Biochemist: The nanobody covers a largely helical surface on a terminase from Comamonadaceae, with both hydrophobic and charged side chains.

The target is: MMNSPFMQHMARVSAEREAITSGGGPMSGSAYEMVLAQLYEHTQTLKAIQSVERKVEVKRGMLADYSAYLEGVLAADTGAADQVVTTLMVWHIDAASYDTALQLADYIVRHKLSLPDRFERNVATLLVEEFGEAALKGRMEPGEAGLILAKVAEMTDPLDAHDQARAKLYKAMGYALADRLQDAESDYKTLSLEQAQGAHALLTRALELHAQIGVKKDLERLERRVKELTPPDPST

The starting nanobody is: EVQLVESGGGLVQTGDSLRLSCAASGSDAVFLSSAWFRQAPGKQRELVARVFIFGSKKYADFAKVRFTISRDTAKQTVYLQMSSLRPEDTAVYYCAVGFFGRLYWGQGTQVTVSS

Predicted structure:
């Protein structure tokens, strides 16, 4: 039993202590092993679910079971190699729990932790692709997307990521800056010069990284908007 | 090619304020981030503040209360307002901008704070 405040406190304290003892090496200890066992059981439950939509709903209900453990590990801030932290980062993205996902991503990136082999991508590639995809598919609140994507870009800008994955992040950022995430049919006629120039630069870079990213019409419209807002040059 | 020119440094007394400016020239490019770094004699270069393309800001712990970064995109200029200056703020201050995986640096401006 269980999830009493006392048990949550003990889980947090134990996780913090085990992270300190593990240092920069592999995470170990009885609290870690208990949470790993729980992760295995939850993973089996998720594998039995066919519907992607139902899988996300169930996964969202599981996140709280890890909160105390994650708090303890983050408080210690030692960077011990940890399958729970890296898996839960991905689960928080899937469940649209972006504040917690960003906290875990910051920890993983600062300590250079690797994802489990089953994810088949390095951390930087996963971050730019999953956050970019989430924004483009409308899973982020439009008013929050720019800030979330900016934090991802800050973390990942110095890191190596697959070009096609990074192109998704830049496309999402361009659409966020141009207010297009909430209006798929935007003609960009209400943008300020700053918005139009910034979106144009971001989408241009996305196209350079991935020729099939699908932004050529957006770039044409943004170019028209920039021209509308720029006085004719009398010196030509 | 982006060129960055810092200005506003100089010799001041403890408690004074300074405003550093960094103007980008030779380009109308839009930057993902703009930042100020500093390097005191014998120390490694350290972040002071950064402003990101969507307006979010990050400050080093020593700067959170006393320094403010801001940006004027129409002038392609980033500013660092420094107040309550202390002798330990003595350093060369560098402007830096992030442009799609590249980091461009200015030549630096000296700030010296006398006791």
């Amino acid at each position: 039993m269980m999830n009493s405040p006392f048990m949550q406190h003990m889980a947090r304290v134990s996780a913090e202590r085990e992270a300190i003892t593990s240092g920069g090496g592999p995470m170990s200890g009885s609290a870690y092993e208990m949470v790993l066992a729980q992760l295995y059981e939850h993973t089996q439950t998720l594998k039995a679910i066919q519907s992607v939509e139902r899988k996300v709903e169930v996964k969202r209900g599981m996140l709280a079971d890890y909160s105390a453990y994650l708090e303890g590990v983050l408080a210690a801030d030692t960077g011990a190699a940890d399958q729970v932290v890296t898996t839960l980062m991905v689960w928080h993205i899937d469940a649209a729990s972006y504040d917690t996902a960003l906290q875990l991503a910051d920890y993983i990136v600062r300590h250079k932790l690797s994802l489990p082999d089953r994810f088949e991508r390095n951390v930087a590639t996963l971050l730019v692709e999953e956050f970019g995809e989430a924004a483009l598919k409308g899973r982020m609140e439009p008013g929050e997307a720019g800030l979330i994507l900016a934090k991802v870009a800050e973390m990942t800008d110095p890191l190596d990521a697959h070009d096609q994955a990074r192109a998704k992040l830049y496309k999402a950022m361009g659409y966020a800056l141009a207010d297009r995430l909430q209006d798929a049919e935007s003609d960009y006629k209400t943008l300020s010069l700053e918005q139009a120039q910034g979106a144009h630069a971001l989408l241009t870079r996305a196209l350079e990284l991935h020729a099939q990213i699908g932004v050529k019409k957006d770039l044409e419209r943004l170019e028209r908007r920039v021209k509308e807002l720029t006085p004719p040059d009398p010196s030509t | 090619e982006v060129q960055l020119v810092e200005s506003g440094g100089g010799l001041v007394q403890t408690g004074d304020s300074l405003r550093l400016s960094c103007a980008a020239s030779g380009s109308d490019a839009v930057f993902l981030s703009s930042a100020w770094f500093r390097q005191a004699p014998g120390k490694q270069r350290e972040l002071v503040a950064r402003v990101f393309i969507f307006g979010s800001k990050k400050y080093a712990d020593f700067a959170k209360v006393r320094f403010t970064i801001s940006r004027d995109t129409a002038k392609q200029t980033v500013y660092l307002q420094m107040s309550s200056l202390r002798p330990e703020d003595t350093a060369v201050y560098y402007c830096a901008v992030g442009f799609f995986g590249r980091l461009y640096w200015g030549q630096g401006t000296q700030v010296t704070v006398s006791s």

Structural biologist: All structures and binding outcomes here come from computer prediction, with no assay behind them. Numbering is sequential along each chain, not an antibody scheme, so residues numbered above 115 are always the target's. Each variant is made from and compared with the template, the best design so far.

Biochemist: In the binder's CDR2, I53 rests against the target's L177. Does I53D leave binding unchanged?

Structural biologist: No, predicted binding goes down, and the template stays. The variant finds no reliable pose, so its contacts are unknown. A charge probably sits badly beside a leucine.

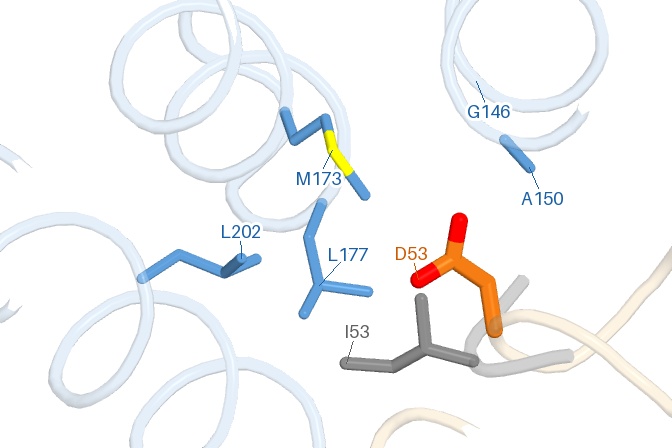
I53D laid onto the earlier design's pose near M173, L177 and L202, with the old side chain gray, the new one orange and target residues blue. Dashes in these pictures mark polar contacts in a single prediction; the discussion ignores those that don't recur across predictions.

Biochemist: K58, in CDR2, forms a salt bridge with E154. Up, down or flat for K58E?

Structural biologist: Up, in the prediction, so it becomes the template. E58 pairs with K151 instead. F52 gains contact with L147 and the G101 backbone hydrogen-bonds to D157, while T73 loses its hydrogen bond to E194. Reversing the charge may let the binder settle more comfortably beside K151.

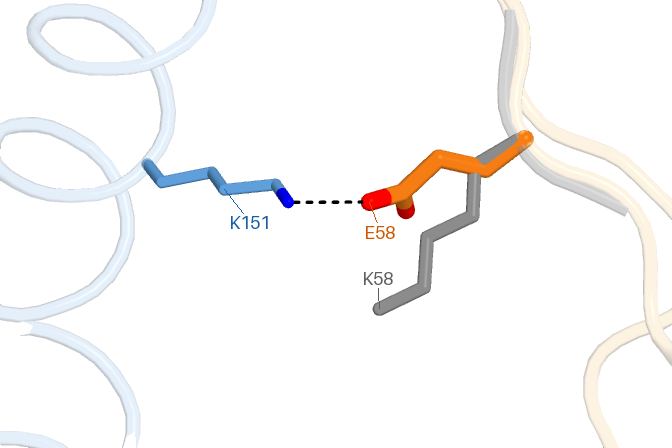
K58E beside K151, with the old binder laid onto the new pose.

Biochemist: V30, in CDR1, only grazes Q197, G198 and A201. With V30I, is binding tightened or loosened?

Structural biologist: Seemingly neither, as modelled, so valine stays. I30 packs against Q197, but the extra methyl group apparently adds little.

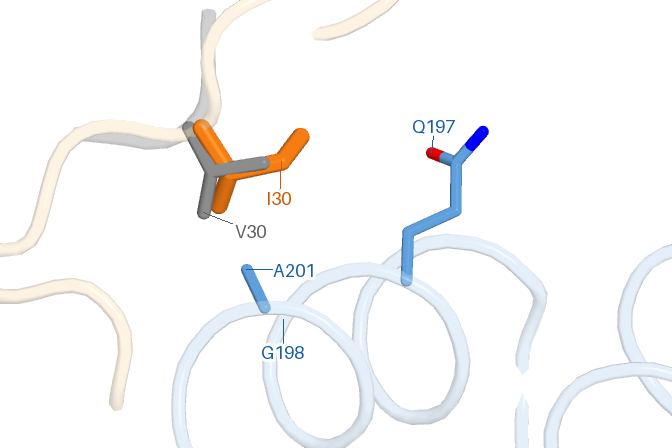
V30I near Q197, G198 and A201.

Biochemist: L32, also in CDR1, leans on L202. Does L32S make a better or a worse binder?

Structural biologist: A worse one, by prediction, and it is dropped. S32 merely brushes D157 and M173. New contacts elsewhere, including a G101 backbone hydrogen bond to Y170, seem not to make up for the lost hydrophobic packing.

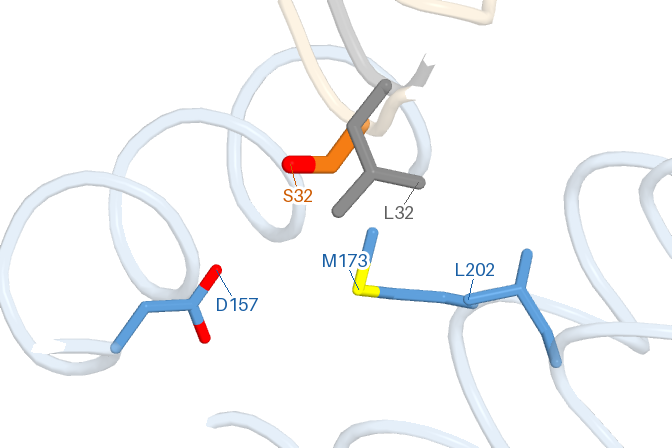
L32S with D157, M173 and L202.

Biochemist: F52, in CDR2, lies against L147 and A150. Should I expect F52V to boost binding?

Structural biologist: No, expect a decline, so the template stands. V52 keeps only A150, and G101 loses its bond to D157, although T73 regains E194. Valine is probably too short to fill this space.

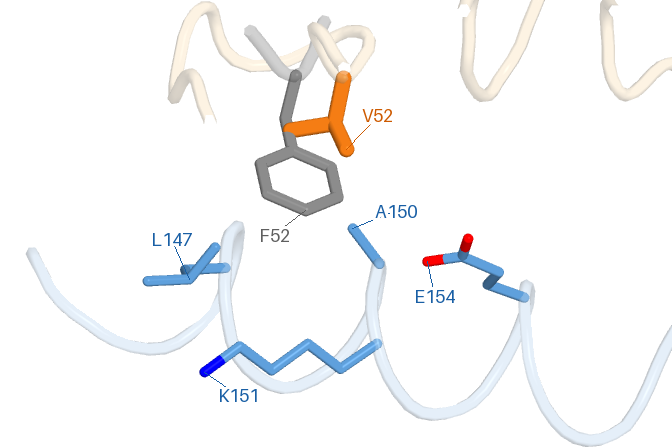
F52V with L147, A150, K151 and E154.

Biochemist: Back to L32 and its contact with L202. Is L32R a neutral change?

Structural biologist: No, it is predicted to be detrimental, and leucine stays. R32 forms a salt bridge with D157, while S33 and R50 gain contacts with E154. Both serine and arginine give up L202 and fare worse, which suggests this position needs a hydrophobic side chain.

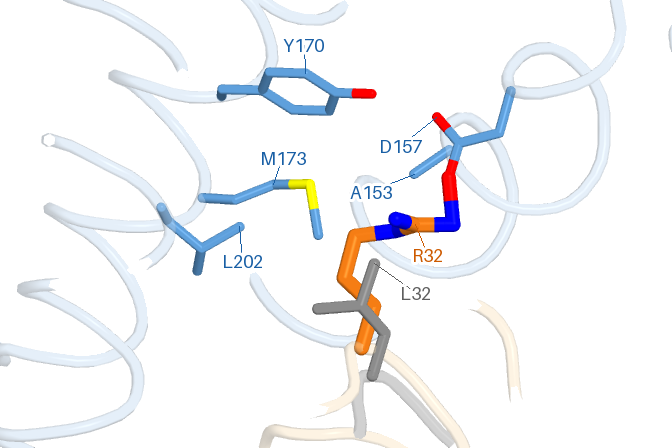
L32R with D157, Y170, M173 and L202.

Biochemist: R50, in CDR2, makes a salt bridge with E154. Does R50Y leave binding unchanged?

Structural biologist: No, computed binding goes down, so arginine is kept. Y50 packs against E154 and hydrogen-bonds to it, but a neutral hydroxyl is probably a poorer partner for that carboxylate than a positive charge.

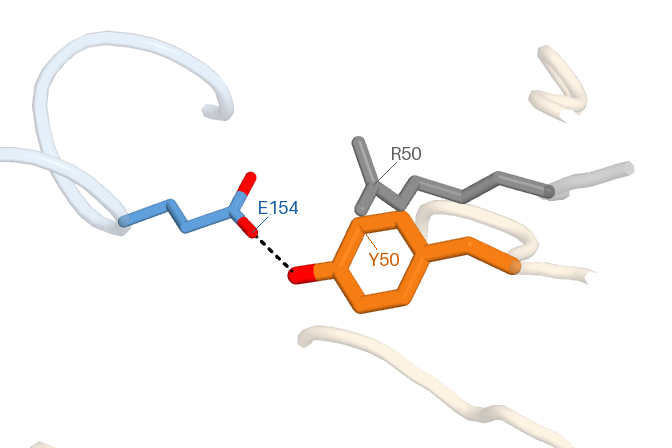
R50Y beside E154.

Biochemist: E58 is paired with K151. Is E58D up, down or flat?

Structural biologist: Flat, by prediction, and glutamate stays. The shorter D58 holds no lasting contact with the target, while R50 gains packing on E154. The bridge therefore looks dispensable, and K58E may have helped mainly by removing a positive charge near K151.

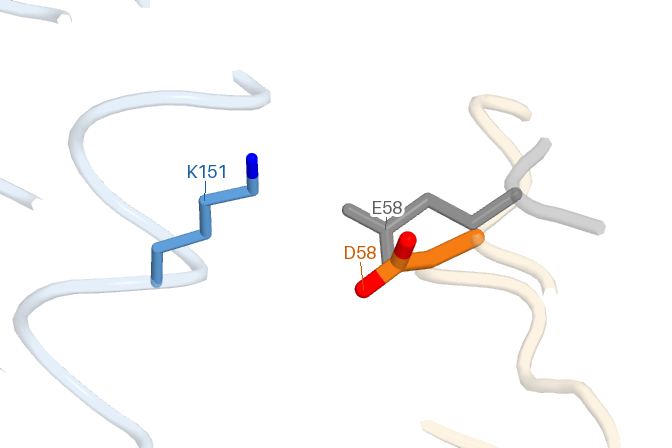
E58D near K151.

Biochemist: F54, in CDR2, nestles among G146, A150, M173, A176 and L177. Does F54R tighten or loosen binding?

Structural biologist: It loosens it, by the look of the model, so phenylalanine remains. R54 keeps L177, touches Q195 and forms a salt bridge with D179, but leaves the rest of the patch. L103 picks up E154, and G101 loses D157. An ion pair apparently cannot replace a ring covering so much nonpolar surface.

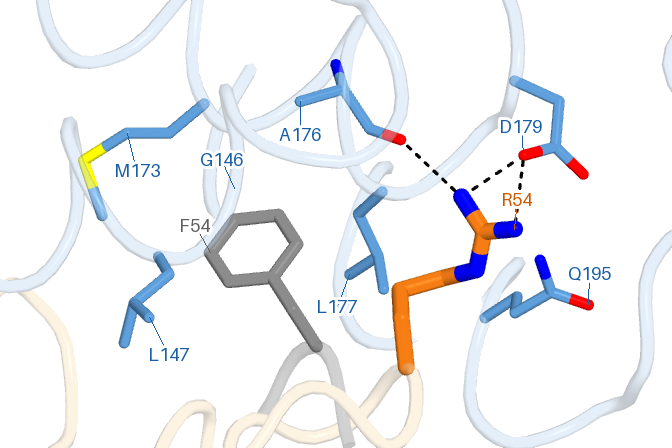
F54R with M173, A176, L177, D179 and Q195.

Biochemist: I53 still rests on L177. Does I53T make the binder better or worse?

Structural biologist: Far worse, in the prediction, and it is discarded. Again no trustworthy pose emerges. Threonine branches like isoleucine but is smaller and polar; together with the aspartate result, that suggests a need for hydrophobic bulk here.

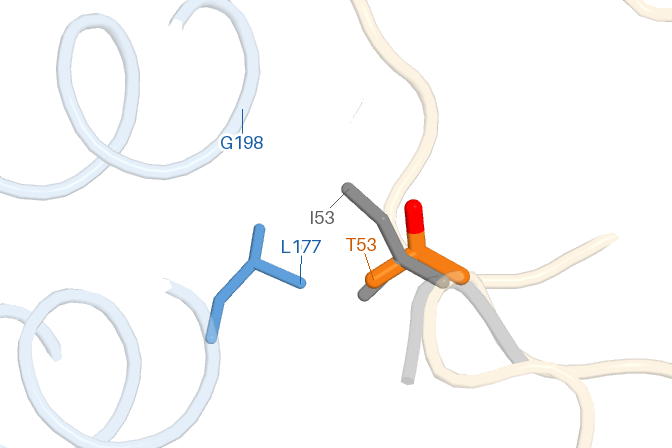
I53T with L177 and G198.

Biochemist: S56, in CDR2, touches L147. Should I expect a boost from S56N?

Structural biologist: Yes, a boost is predicted, and this is the new template. N56 also touches L147, while R50 gains packing on E154 and T73 hydrogen-bonds to E194 again. The local contact is much the same, so it doesn't explain the gain.

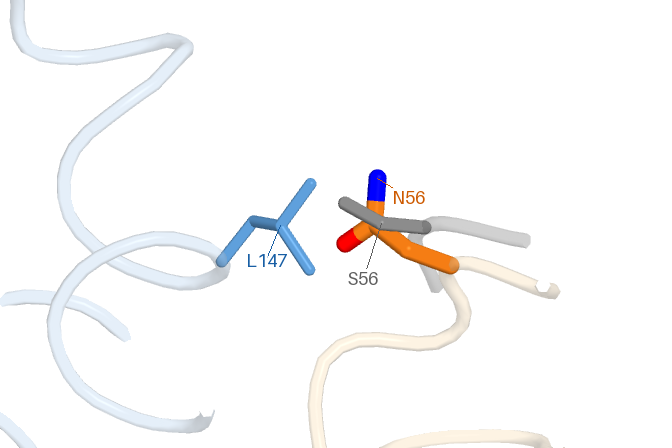
S56N beside L147.

Biochemist: F52 still packs against L147 and A150. Is F52L neutral?

Structural biologist: No, it is predicted to be highly beneficial, and it is carried forward. L52 contacts A150, K151 and E154. F54 now reaches L147, N56 hydrogen-bonds to that residue's backbone, and V30 meets G198. Meanwhile L32 leaves L202, I53 leaves L177, and the E58 bridge to K151 disappears. Leucine reaches farther than valine yet is less bulky than phenylalanine, which may let the loop seat more snugly.

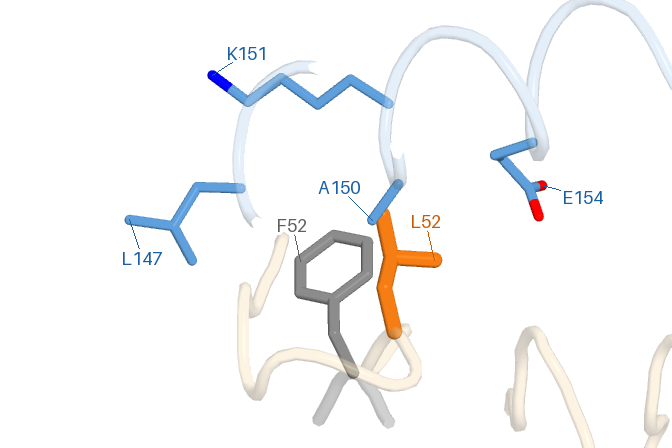
F52L with L147, A150, K151 and E154.

Biochemist: G98, in CDR3, has no persistent contact with the target. Does G98R leave binding unchanged?

Structural biologist: No, predicted binding goes up, making it the template. R98 lies against both E154 and D157 and forms salt bridges with them. L32 now meets Y170, I53 meets L202, and G101 bonds to D157, though F100 loses A201. A long, positive side chain probably suits this pair of acids, which glycine could not reach.

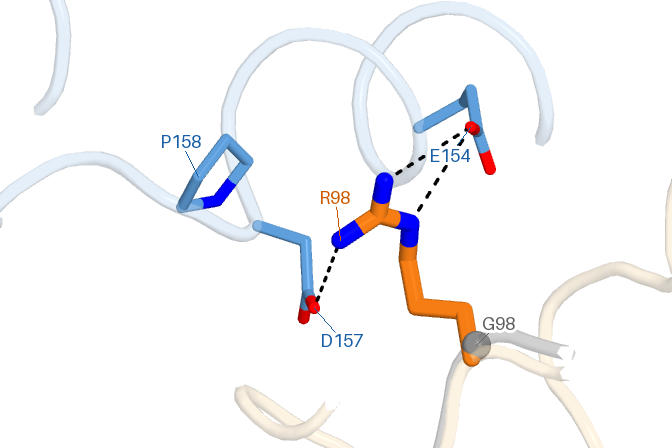
G98R with E154, D157 and P158.

Biochemist: S33, in CDR1, hydrogen-bonds to E154. Up, down or flat with S33R?

Structural biologist: Sharply down, as computed, so serine stays. R33 does form a salt bridge with E154, but R98 loses its packing there, L32 loses Y170 and I53 loses L202. With R50 and R98 already at that glutamate, another arginine probably crowds and repels its neighbours.

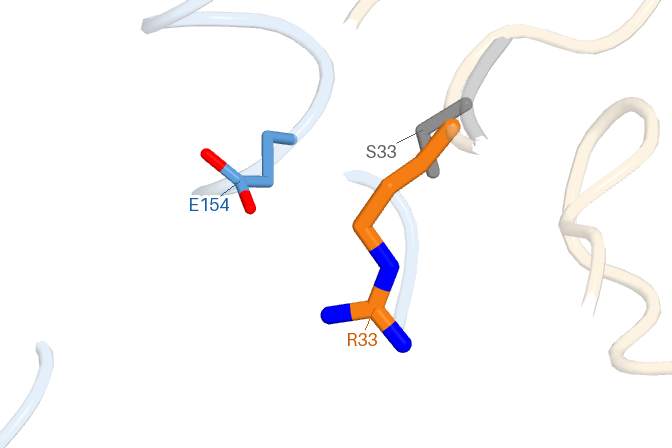
S33R beside E154.

Biochemist: R98 bridges to E154 and D157. With R98P, is binding tightened or loosened?

Structural biologist: Greatly loosened, going by the prediction, so arginine is retained. P98 makes no stable target contact. L32 shifts from Y170 to G198, and V30 loses G198 and A201, though R71 pairs with E194. Losing the salt bridges is the likely cost, and proline's rigid backbone may also distort CDR3.

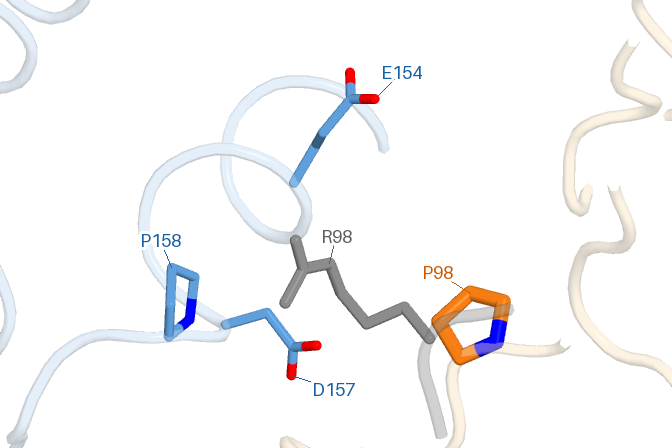
R98P with E154, D157 and P158.

Biochemist: Which design comes out best overall?

Structural biologist: The one carrying K58E, S56N, F52L and G98R. It is predicted to bind far better than the starting nanobody, with a confidently modelled interface.

Its sequence is: EVQLVESGGGLVQTGDSLRLSCAASGSDAVFLSSAWFRQAPGKQRELVARVLIFGNKEYADFAKVRFTISRDTAKQTVYLQMSSLRPEDTAVYYCAVRFFGRLYWGQGTQVTVSS

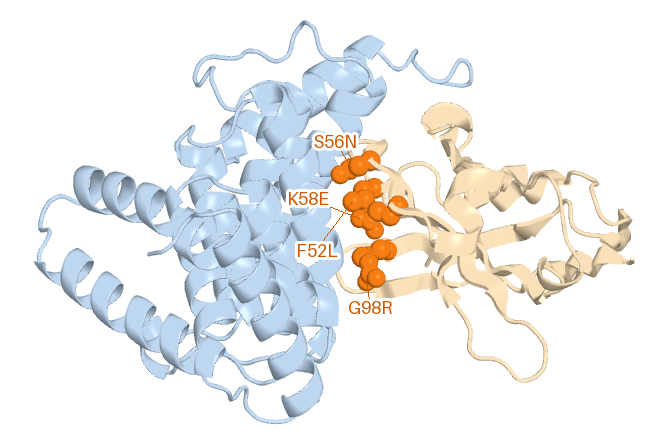
The whole final complex, with the target pale blue, the binder pale orange and side chains that differ from the start as orange spheres.

Biochemist: So what does this target want from a binder?

Structural biologist: The predictions favor hydrophobic packing next to carefully placed positive charge. The binder's F54 covers the patch formed by G146, L147, A150, M173, A176 and L177. Position 52 does best with leucine, ahead of the larger phenylalanine and the shorter valine. Positions 32 and 53 favor hydrophobic side chains, which end up against Y170 and L202 respectively. F100 also packs against Y170, L202 and R205, though no variant tests it.

The target's acids favor arginine at 50, facing E154, and at 98, spanning E154 and D157, with a small serine at 33. Asparagine is preferred to serine at 56, beside L147. Position 58 does better with an acid than with lysine, and position 30 accepts valine or isoleucine.

The predictions argue against polar or charged replacements at 32, 53 and 54, tyrosine at 50, proline at 98, and another arginine crowding E154 from 33. A new salt bridge is not enough: at 32, 33 and 54, each one comes with lost packing and weaker predicted binding.